Designing an antibody Fv against a cupin type-2 domain protein

The target is a cupin type-2 domain-containing protein from Pseudomonadota: MTQTTTSHAEGAHFERGLRAFFEYRDLGIAKATEGAFGAHVIRGIPGEHATGQWHTHDLPFQMFFVLKGWVRFEYEDIGEKTFKAGDCCYQPRLVKHREIEHSDDVEILEITGPAEFETKVVPAPASAAAAE

The starting Fv, numbered sequentially along its heavy (H:) and light (L:) chains, is: VH: EVQLVQSGAEVKKPGSSVKVSCKASGYTFSSYRYSWVRQAPGQGLEWMGVIKLIKNKTNYAQKFQGRVTITADESTSTAYMELSSLRSEDTAVYYCARIDILSPHVLDYWGQGTLVTVSS VL: NFMLTQPHSVSESPGKTVTISCTRSSGSIDDNNVQWYQQRPGSAPTTVIYEDVYRPSGVPDRFSGSIDSSSNSASLTISGLKTEDEADYYCQSYDSSLNEYVFGGGTKLTVL

Co-folded model of the target and the binder:
Amino acid sequence: MTQTTTSHAEGAHFERGLRAFFEYRDLGIAKATEGAFGAHVIRGIPGEHATGQWHTHDLPFQMFFVLKGWVRFEYEDIGEKTFKAGDCCYQPRLVKHREIEHSDDVEILEITGPAEFETKVVPAPASAAAAE
Amino acid sequence: EVQLVQSGAEVKKPGSSVKVSCKASGYTFSSYRYSWVRQAPGQGLEWMGVIKLIKNKTNYAQKFQGRVTITADESTSTAYMELSSLRSEDTAVYYCARIDILSPHVLDYWGQGTLVTVSS
Amino acid sequence: NFMLTQPHSVSESPGKTVTISCTRSSGSIDDNNVQWYQQRPGSAPTTVIYEDVYRPSGVPDRFSGSIDSSSNSASLTISGLKTEDEADYYCQSYDSSLNEYVFGGGTKLTVL
């Protein structure tokens, strides 16, 4: 059993990766749970935006909760949805989705089970292609 | 600034071992996974293995299984790769690389490389 | 398991466009994301395309990645070629059956 683990927002460190439009604050959950669960705060970088490509995640559990600002996604099954602070979404395994846009100040808590998962770029779903 | 700084070049005799270090700075070392990739002179890139610090687990390319050991020291933010039973064919530049936190299997930052020369 | 096959070399004039192919030998190119790395002489590789199509921060938009499912291949396209683009280019993917990273053999780009 691992110990009780905390992460405090005051003085938190956000890290850059490959994605130009996001920074990531690790919450220590993946290490504390030995990979059973992952959690990050994802923050938008002002003036940077996602390119709108469709993805899937091979992930049994994924949710996000908007902490600040807003984000707009398109899902193959429910279409375009805007999520603002206080809103959440459960993303089913392998559901096709894409980010359309986000506010400059967006912050999102993302929780996954397990912590490690695969993301795959995919063609737009038939429902989105027909609507075009 | 994300940096991966590797130990200096080494000259080794056949049958010996080499241990290359890769010191990370500018980010939280223990949140990431680290791959080792080598490149023989005039040749392509060859993946050797990965360490996943969250589970302290390793996975090695089948070609190197039994000869490679990848470790990490969280207190010094340093990853290591040790290759044993060296042969002349192991002469190569050895790179460490960090795997992106959200894009599995994507190497986002690379060390400068360490030349290991194996000669009689 | 699978191999990724690239042409050994390509060349093209400054200002022109070049495409470097990366063909997967078995299974589908769509099964796993494809990355592209640039390696200038004497330097470590750097990422120019990740997850098939995306550019890291600082990579010029004249670099683009694409997937062709019908030919089971990925491509790196460099438009408006500059002499600084002269480098070796490697594609890379993941073999889920072996849990190994697979690199293509590399392509030397010469800008004439």

Every structure here is a prediction, and each verdict of stronger, weaker or unchanged binding is computed rather than measured.

Round 1. Framework residue L:Y50 rests against target L18 and R19, while L:Y54 in CDR-L2 lies against target T51 and Q53 and hydrogen-bonds to H55. Does L:Y50V/L:Y54G improve predicted affinity? No, predicted affinity drops, and the starting design remains the running best. The variant cannot be placed reliably on the target. Removing two aromatic rings probably costs packing, though the loss cannot be assigned to either swap.

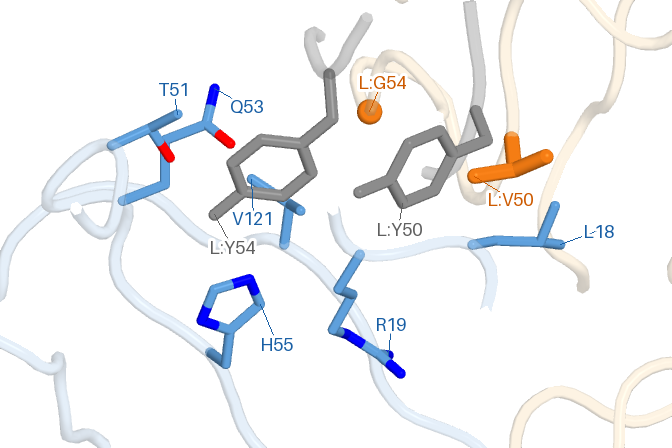
L:Y50V/L:Y54G, with old side chains in gray, new ones in orange, and target L18, R19, T51, Q53 and H55 in blue. The close-ups each come from a single predicted structure, whose polar contacts are dashed; the discussion ignores those that don't recur across predictions.

Round 2. In CDR-H1, H:T28 hydrogen-bonds to target E15 through both backbone and side chain. Is the H:T28N variant predicted to be a poorer binder than the running best? No, it is modelled as equivalent, and the swap is not kept. The asparagine only grazes target E15 and D26, and H:Y32 stops packing against E15, so these particular contacts seem to contribute little.

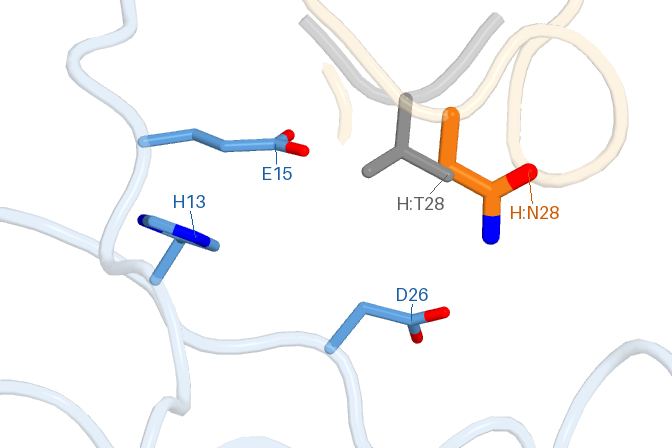
H:T28N with target H13, E15 and D26.

Round 3. Nearby, H:G26 just brushes target H13. Is the modelled interaction reinforced by H:G26K? No, it is likely left as is, and glycine stays. The lysine finds no lasting partner. H:Y27 gains packing against target H13, while target E15 loses its backbone hydrogen bond from H:T28 and its packing with H:Y32, changes that may offset one another.

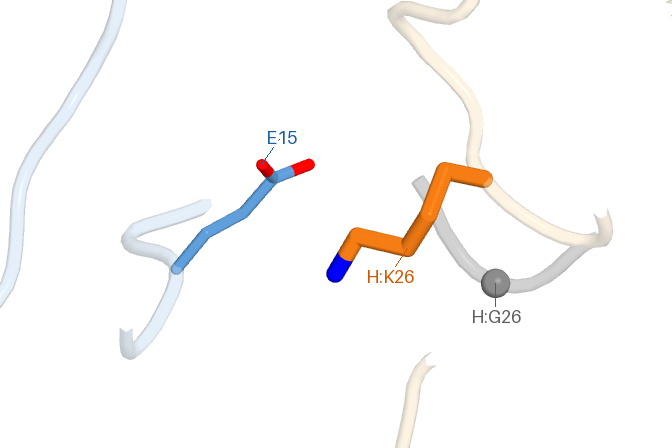
H:G26K with target E15, the old binder overlaid on the new pose.

Round 4. In CDR-H2, H:I54 sits against target A30, K31 and E34, and H:K55 also leans on E34. Does H:I54V/H:K55R give better predicted affinity than the running best has? No, about equal, and neither swap is kept. Valine and arginine touch the same residues as their predecessors, plausibly because one preserves a branched hydrocarbon and the other a long, positive side chain.

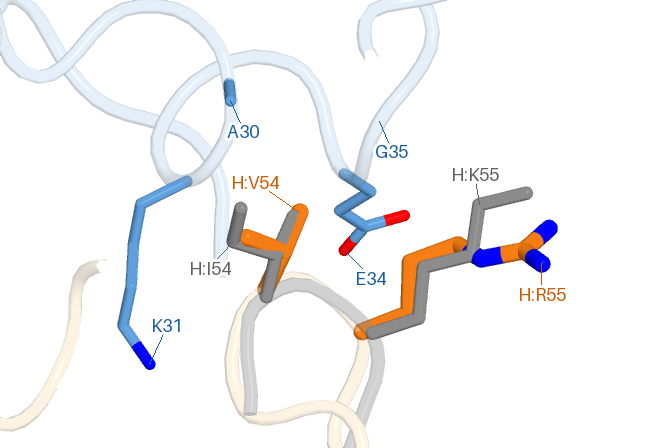
H:I54V/H:K55R with target A30, K31, E34 and G35.

Round 5. Is L:Y50D, which replaces the ring lying against target L18 and R19 with a short acid, predicted to strengthen or weaken binding? Neither; predicted binding stays about the same, and tyrosine is retained. Aspartate still touches L18 and adds a salt bridge to R19. Elsewhere, H:L102 and L:Y54 gain packing, but H:D100 loses its hold on target L18. The gains may roughly repay the losses.

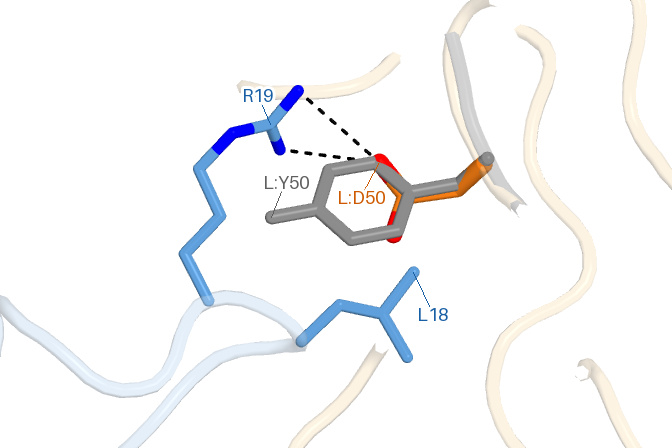
L:Y50D with target L18 and R19.

Round 6. H:S30 in CDR-H1 only skims target K31, and L:I29 in CDR-L1 has no consistent contact with the target. Does H:S30I/L:I29V improve predicted affinity? No, it holds steady, and the running best is unchanged. Neither new residue engages the target, which probably explains the indifference, although H:Y32 again loses its packing against target E15.

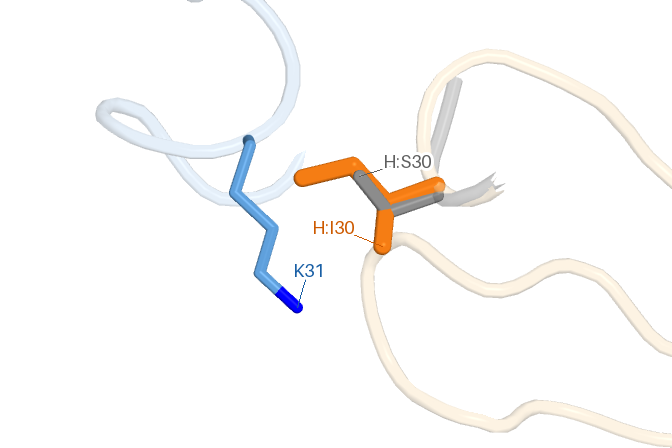
H:S30I with target K31.

Round 7. H:I54 contacts target A30, K31 and E34, whereas L:D31 in CDR-L1 hardly reaches target E118 and K120. Is the H:I54V/L:D31E variant expected to be a poorer binder than the running best? No, an equivalent one, and it is set aside. Valine again preserves the packing. Glutamate, though longer than aspartate, still only grazes E118 and K120, so its extra reach apparently buys nothing.

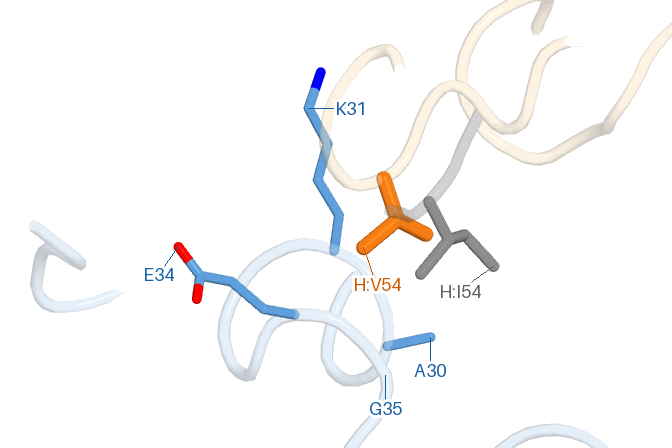
H:I54V with target A30, K31, E34 and G35.

Round 8. L:Y54 lays its ring against target T51 and Q53 and hydrogen-bonds to H55. Is the modelled interaction reinforced by L:Y54R? Yes, greatly, and this variant becomes the running best. The arginine gives up those contacts, settles against target V121 and comes close to target R19, while H:Y32 loses its packing against E15. Neighbouring positive charges would normally repel, so the contacts do not readily explain so large a gain.

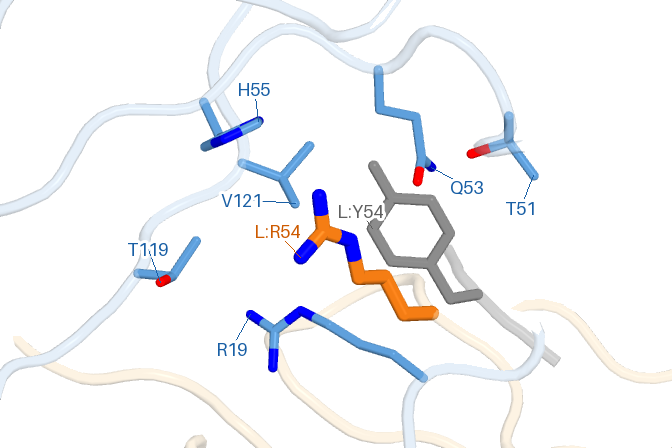
L:Y54R with target R19, T51, Q53, H55 and V121.

Round 9. With L:R54 in place, L:Y50 rests against target L18 alone. Does L:Y50S give better predicted affinity than the running best has? No, far poorer, and the swap is dropped. No trustworthy bound arrangement emerges. Serine may be too small to cover L18, and it lacks the charge that may have let aspartate compensate through target R19 in round 5, although that round used a different background.

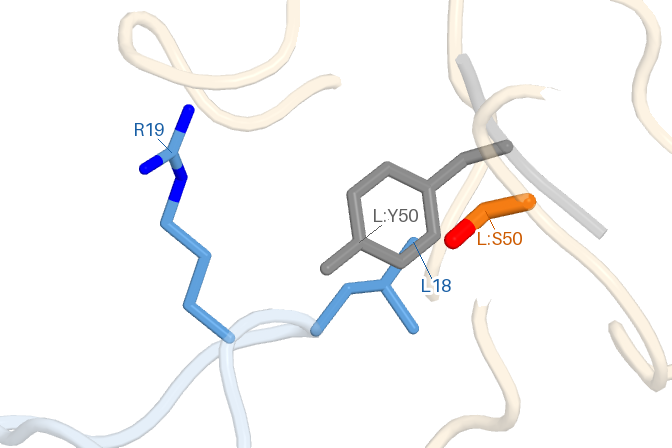
L:Y50S with target L18 and R19.

Round 10. In the running best, L:N32 of CDR-L1 makes only glancing contact with target E118 and K120. Is L:N32R predicted to strengthen or weaken binding? Neither; predicted binding is about the same, and the swap is not adopted. Arginine forms a salt bridge with E118, and H:I101 gains packing against target H40. The cost of stripping water from both charges may cancel the benefit of pairing them.

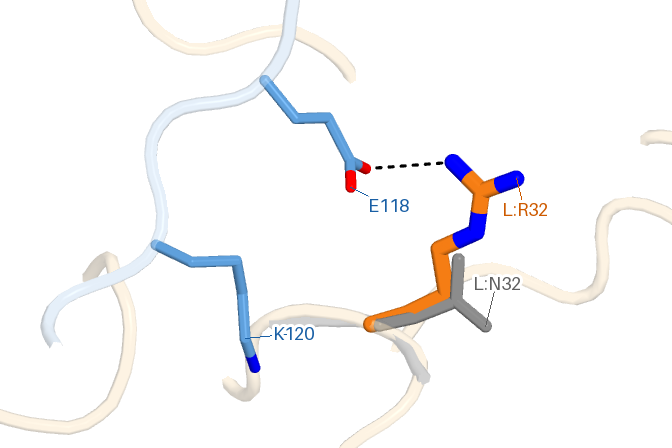
L:N32R with target E118 and K120.

Round 11. H:I54 now lies against A30 and K31, both in a target helix. Does H:I54D improve predicted affinity? Yes, it does, and the swap joins L:Y54R in the running best. The aspartate's backbone hydrogen-bonds to the backbone of K31. H:N56 gains packing against K31 and H:H105 bonds to target E116, while the bonds from H:S31 to target D26 and H:S103 to target R19 disappear. Since variants with valine changed little, a small acid may suit the neighbourhood of the lysine better than a hydrocarbon, or let the loop settle differently.

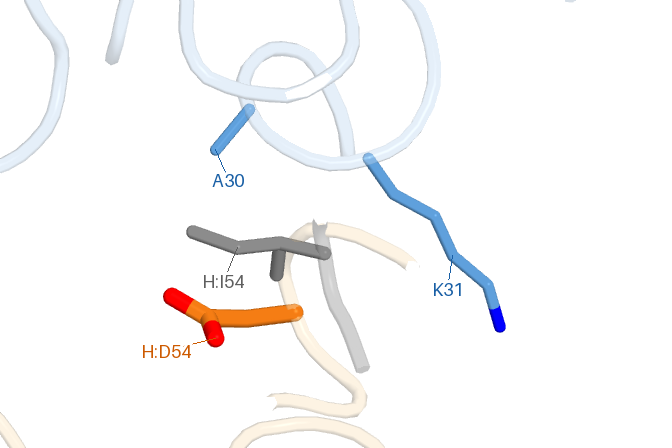
H:I54D with target A30 and K31.

Round 12. H:Y32 in CDR-H1 both touches target E15 and hydrogen-bonds to it. Is the H:Y32H variant predicted to be a poorer binder than the running best? No, it comes out equivalent, and tyrosine stays. The shorter histidine scarcely reaches E15, suggesting, as in round 2, that individual bonds to this glutamate are dispensable.

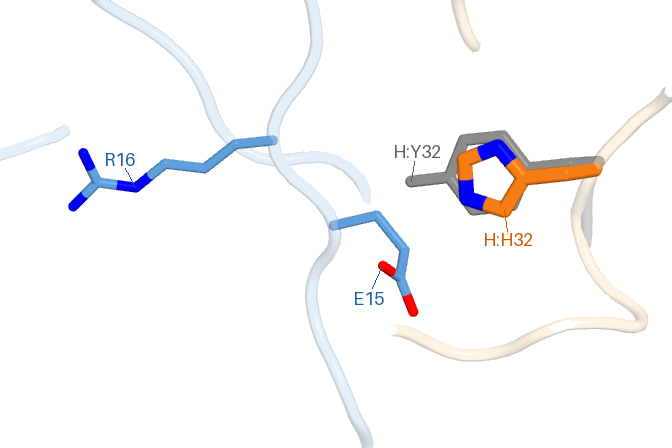
H:Y32H with target E15 and R16.

Round 13. L:N32 now hydrogen-bonds to target E118. Is the modelled interaction reinforced by L:N32H? No, it is likely left as is, and the swap is not kept. Histidine retains that bond, adds packing against E118 and bonds to target K120 through its backbone. Among other shifts, H:S31 gains contact with target D26 but H:K52 loses its salt bridge to target E116, so the changes may balance.

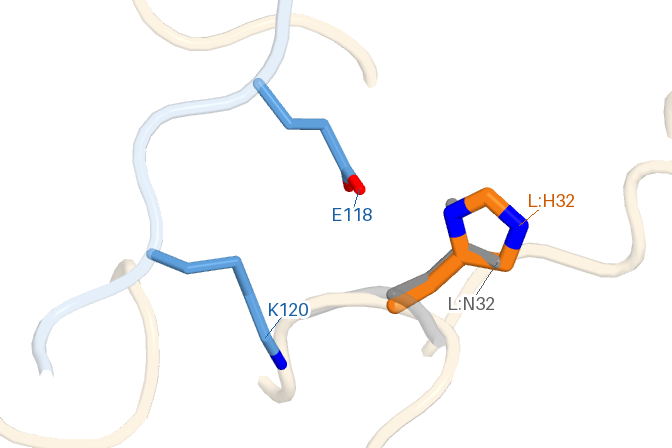
L:N32H with target E118 and K120.

Round 14. H:R33 in CDR-H1 forms a salt bridge with target E116, and L:N32 hydrogen-bonds to target E118. Does H:R33N/L:N32R give better predicted affinity than the running best has? Yes, better, and both swaps are carried forward. H:N33 has no stable target contact, L:R32 lies against E118, and H:K55 gains packing against E116. H:Y32 loses its bond to target E15, and H:V106 its contact with target L18. L:N32R alone was neutral on an earlier background, which hints at a role for H:R33N, perhaps in easing crowding among positive side chains, but that swap is never tested alone.

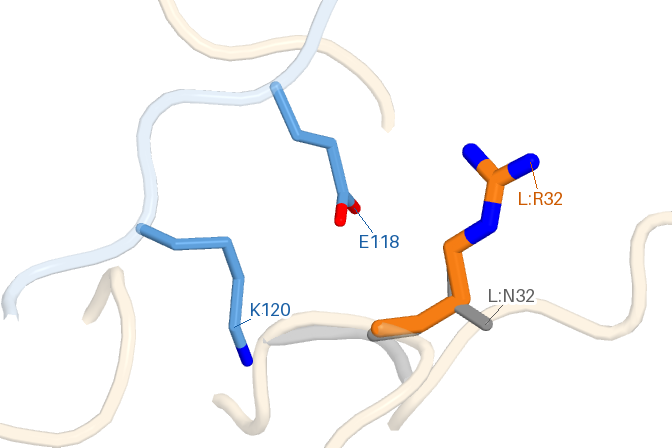
L:N32R with target E118 and K120.

Round 15. L:Y50 rests against target L18, and L:E51 in CDR-L2 forms a salt bridge with target R19. Is L:Y50W/L:E51D predicted to strengthen or weaken binding? It is predicted to weaken it, and the pair is discarded. Tryptophan touches both L18 and R19, but the shorter aspartate loses the bridge. H:L102 also leaves R19, and CDR-H2 loses contacts with target K31 and E34. The broken bridge, the bulkier ring or both could be responsible.

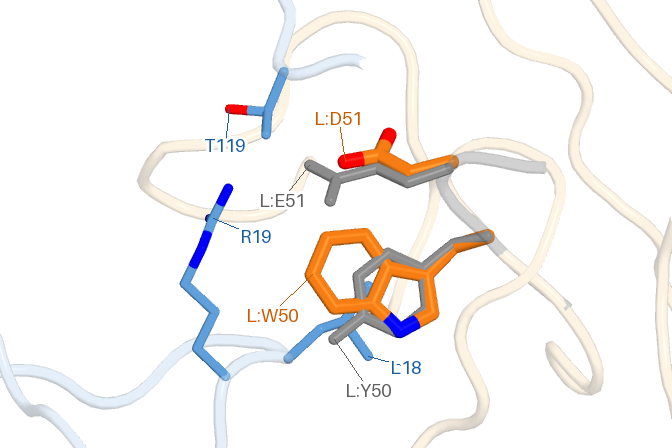
L:Y50W/L:E51D with target L18, R19 and T119.

The best design overall comes from round 14, carries H:R33N/H:I54D/L:N32R/L:Y54R, and is predicted to bind far better than the start: VH: EVQLVQSGAEVKKPGSSVKVSCKASGYTFSSYNYSWVRQAPGQGLEWMGVIKLDKNKTNYAQKFQGRVTITADESTSTAYMELSSLRSEDTAVYYCARIDILSPHVLDYWGQGTLVTVSS VL: NFMLTQPHSVSESPGKTVTISCTRSSGSIDDRNVQWYQQRPGSAPTTVIYEDVRRPSGVPDRFSGSIDSSSNSASLTISGLKTEDEADYYCQSYDSSLNEYVFGGGTKLTVL

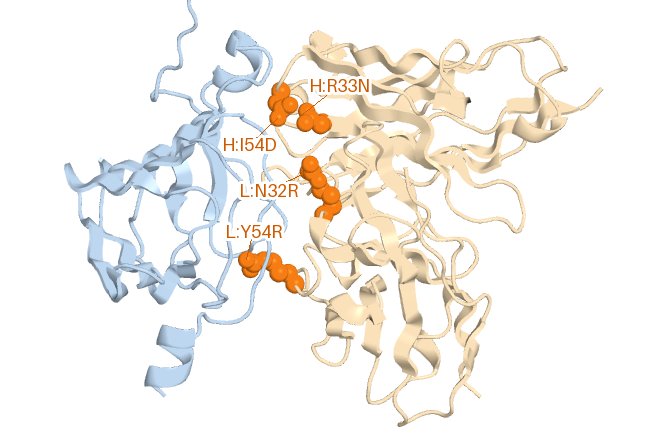
The final complex, with the target in pale blue, the binder in pale orange and side chains that differ from the start as orange spheres.

The final interface is modelled with confidence, and the predictions favor a binder that surrounds target L18 and R19. L:Y50, L:P56, H:D100 and H:D108 enclose the leucine, and L:E51 pairs with the arginine. The hydrophobic H:I101 and H:L102 cover target Y24. Along the target loop from E116 to V121, the model shows complementary charges, H:K52 with E116 and L:D52 with K120, supported by hydrogen bonds from L:N33 and packing from H:P104 and L:V53. At the helix, H:E74 pairs with target K31.

Among the swaps, the predictions most strongly favor arginine at L:54. They also favor aspartate over isoleucine at H:54, and asparagine at H:33 together with arginine at L:32. At L:50, tyrosine is the safest choice, although aspartate is tolerated in the starting design. They argue against serine there, against shrinking L:50 and L:54 together, and against combining tryptophan at L:50 with a shorter acid at L:51. The swaps tried at H:26, H:28, H:30 and H:32 offer no predicted gain, and an added salt bridge or hydrogen bond does not by itself ensure one.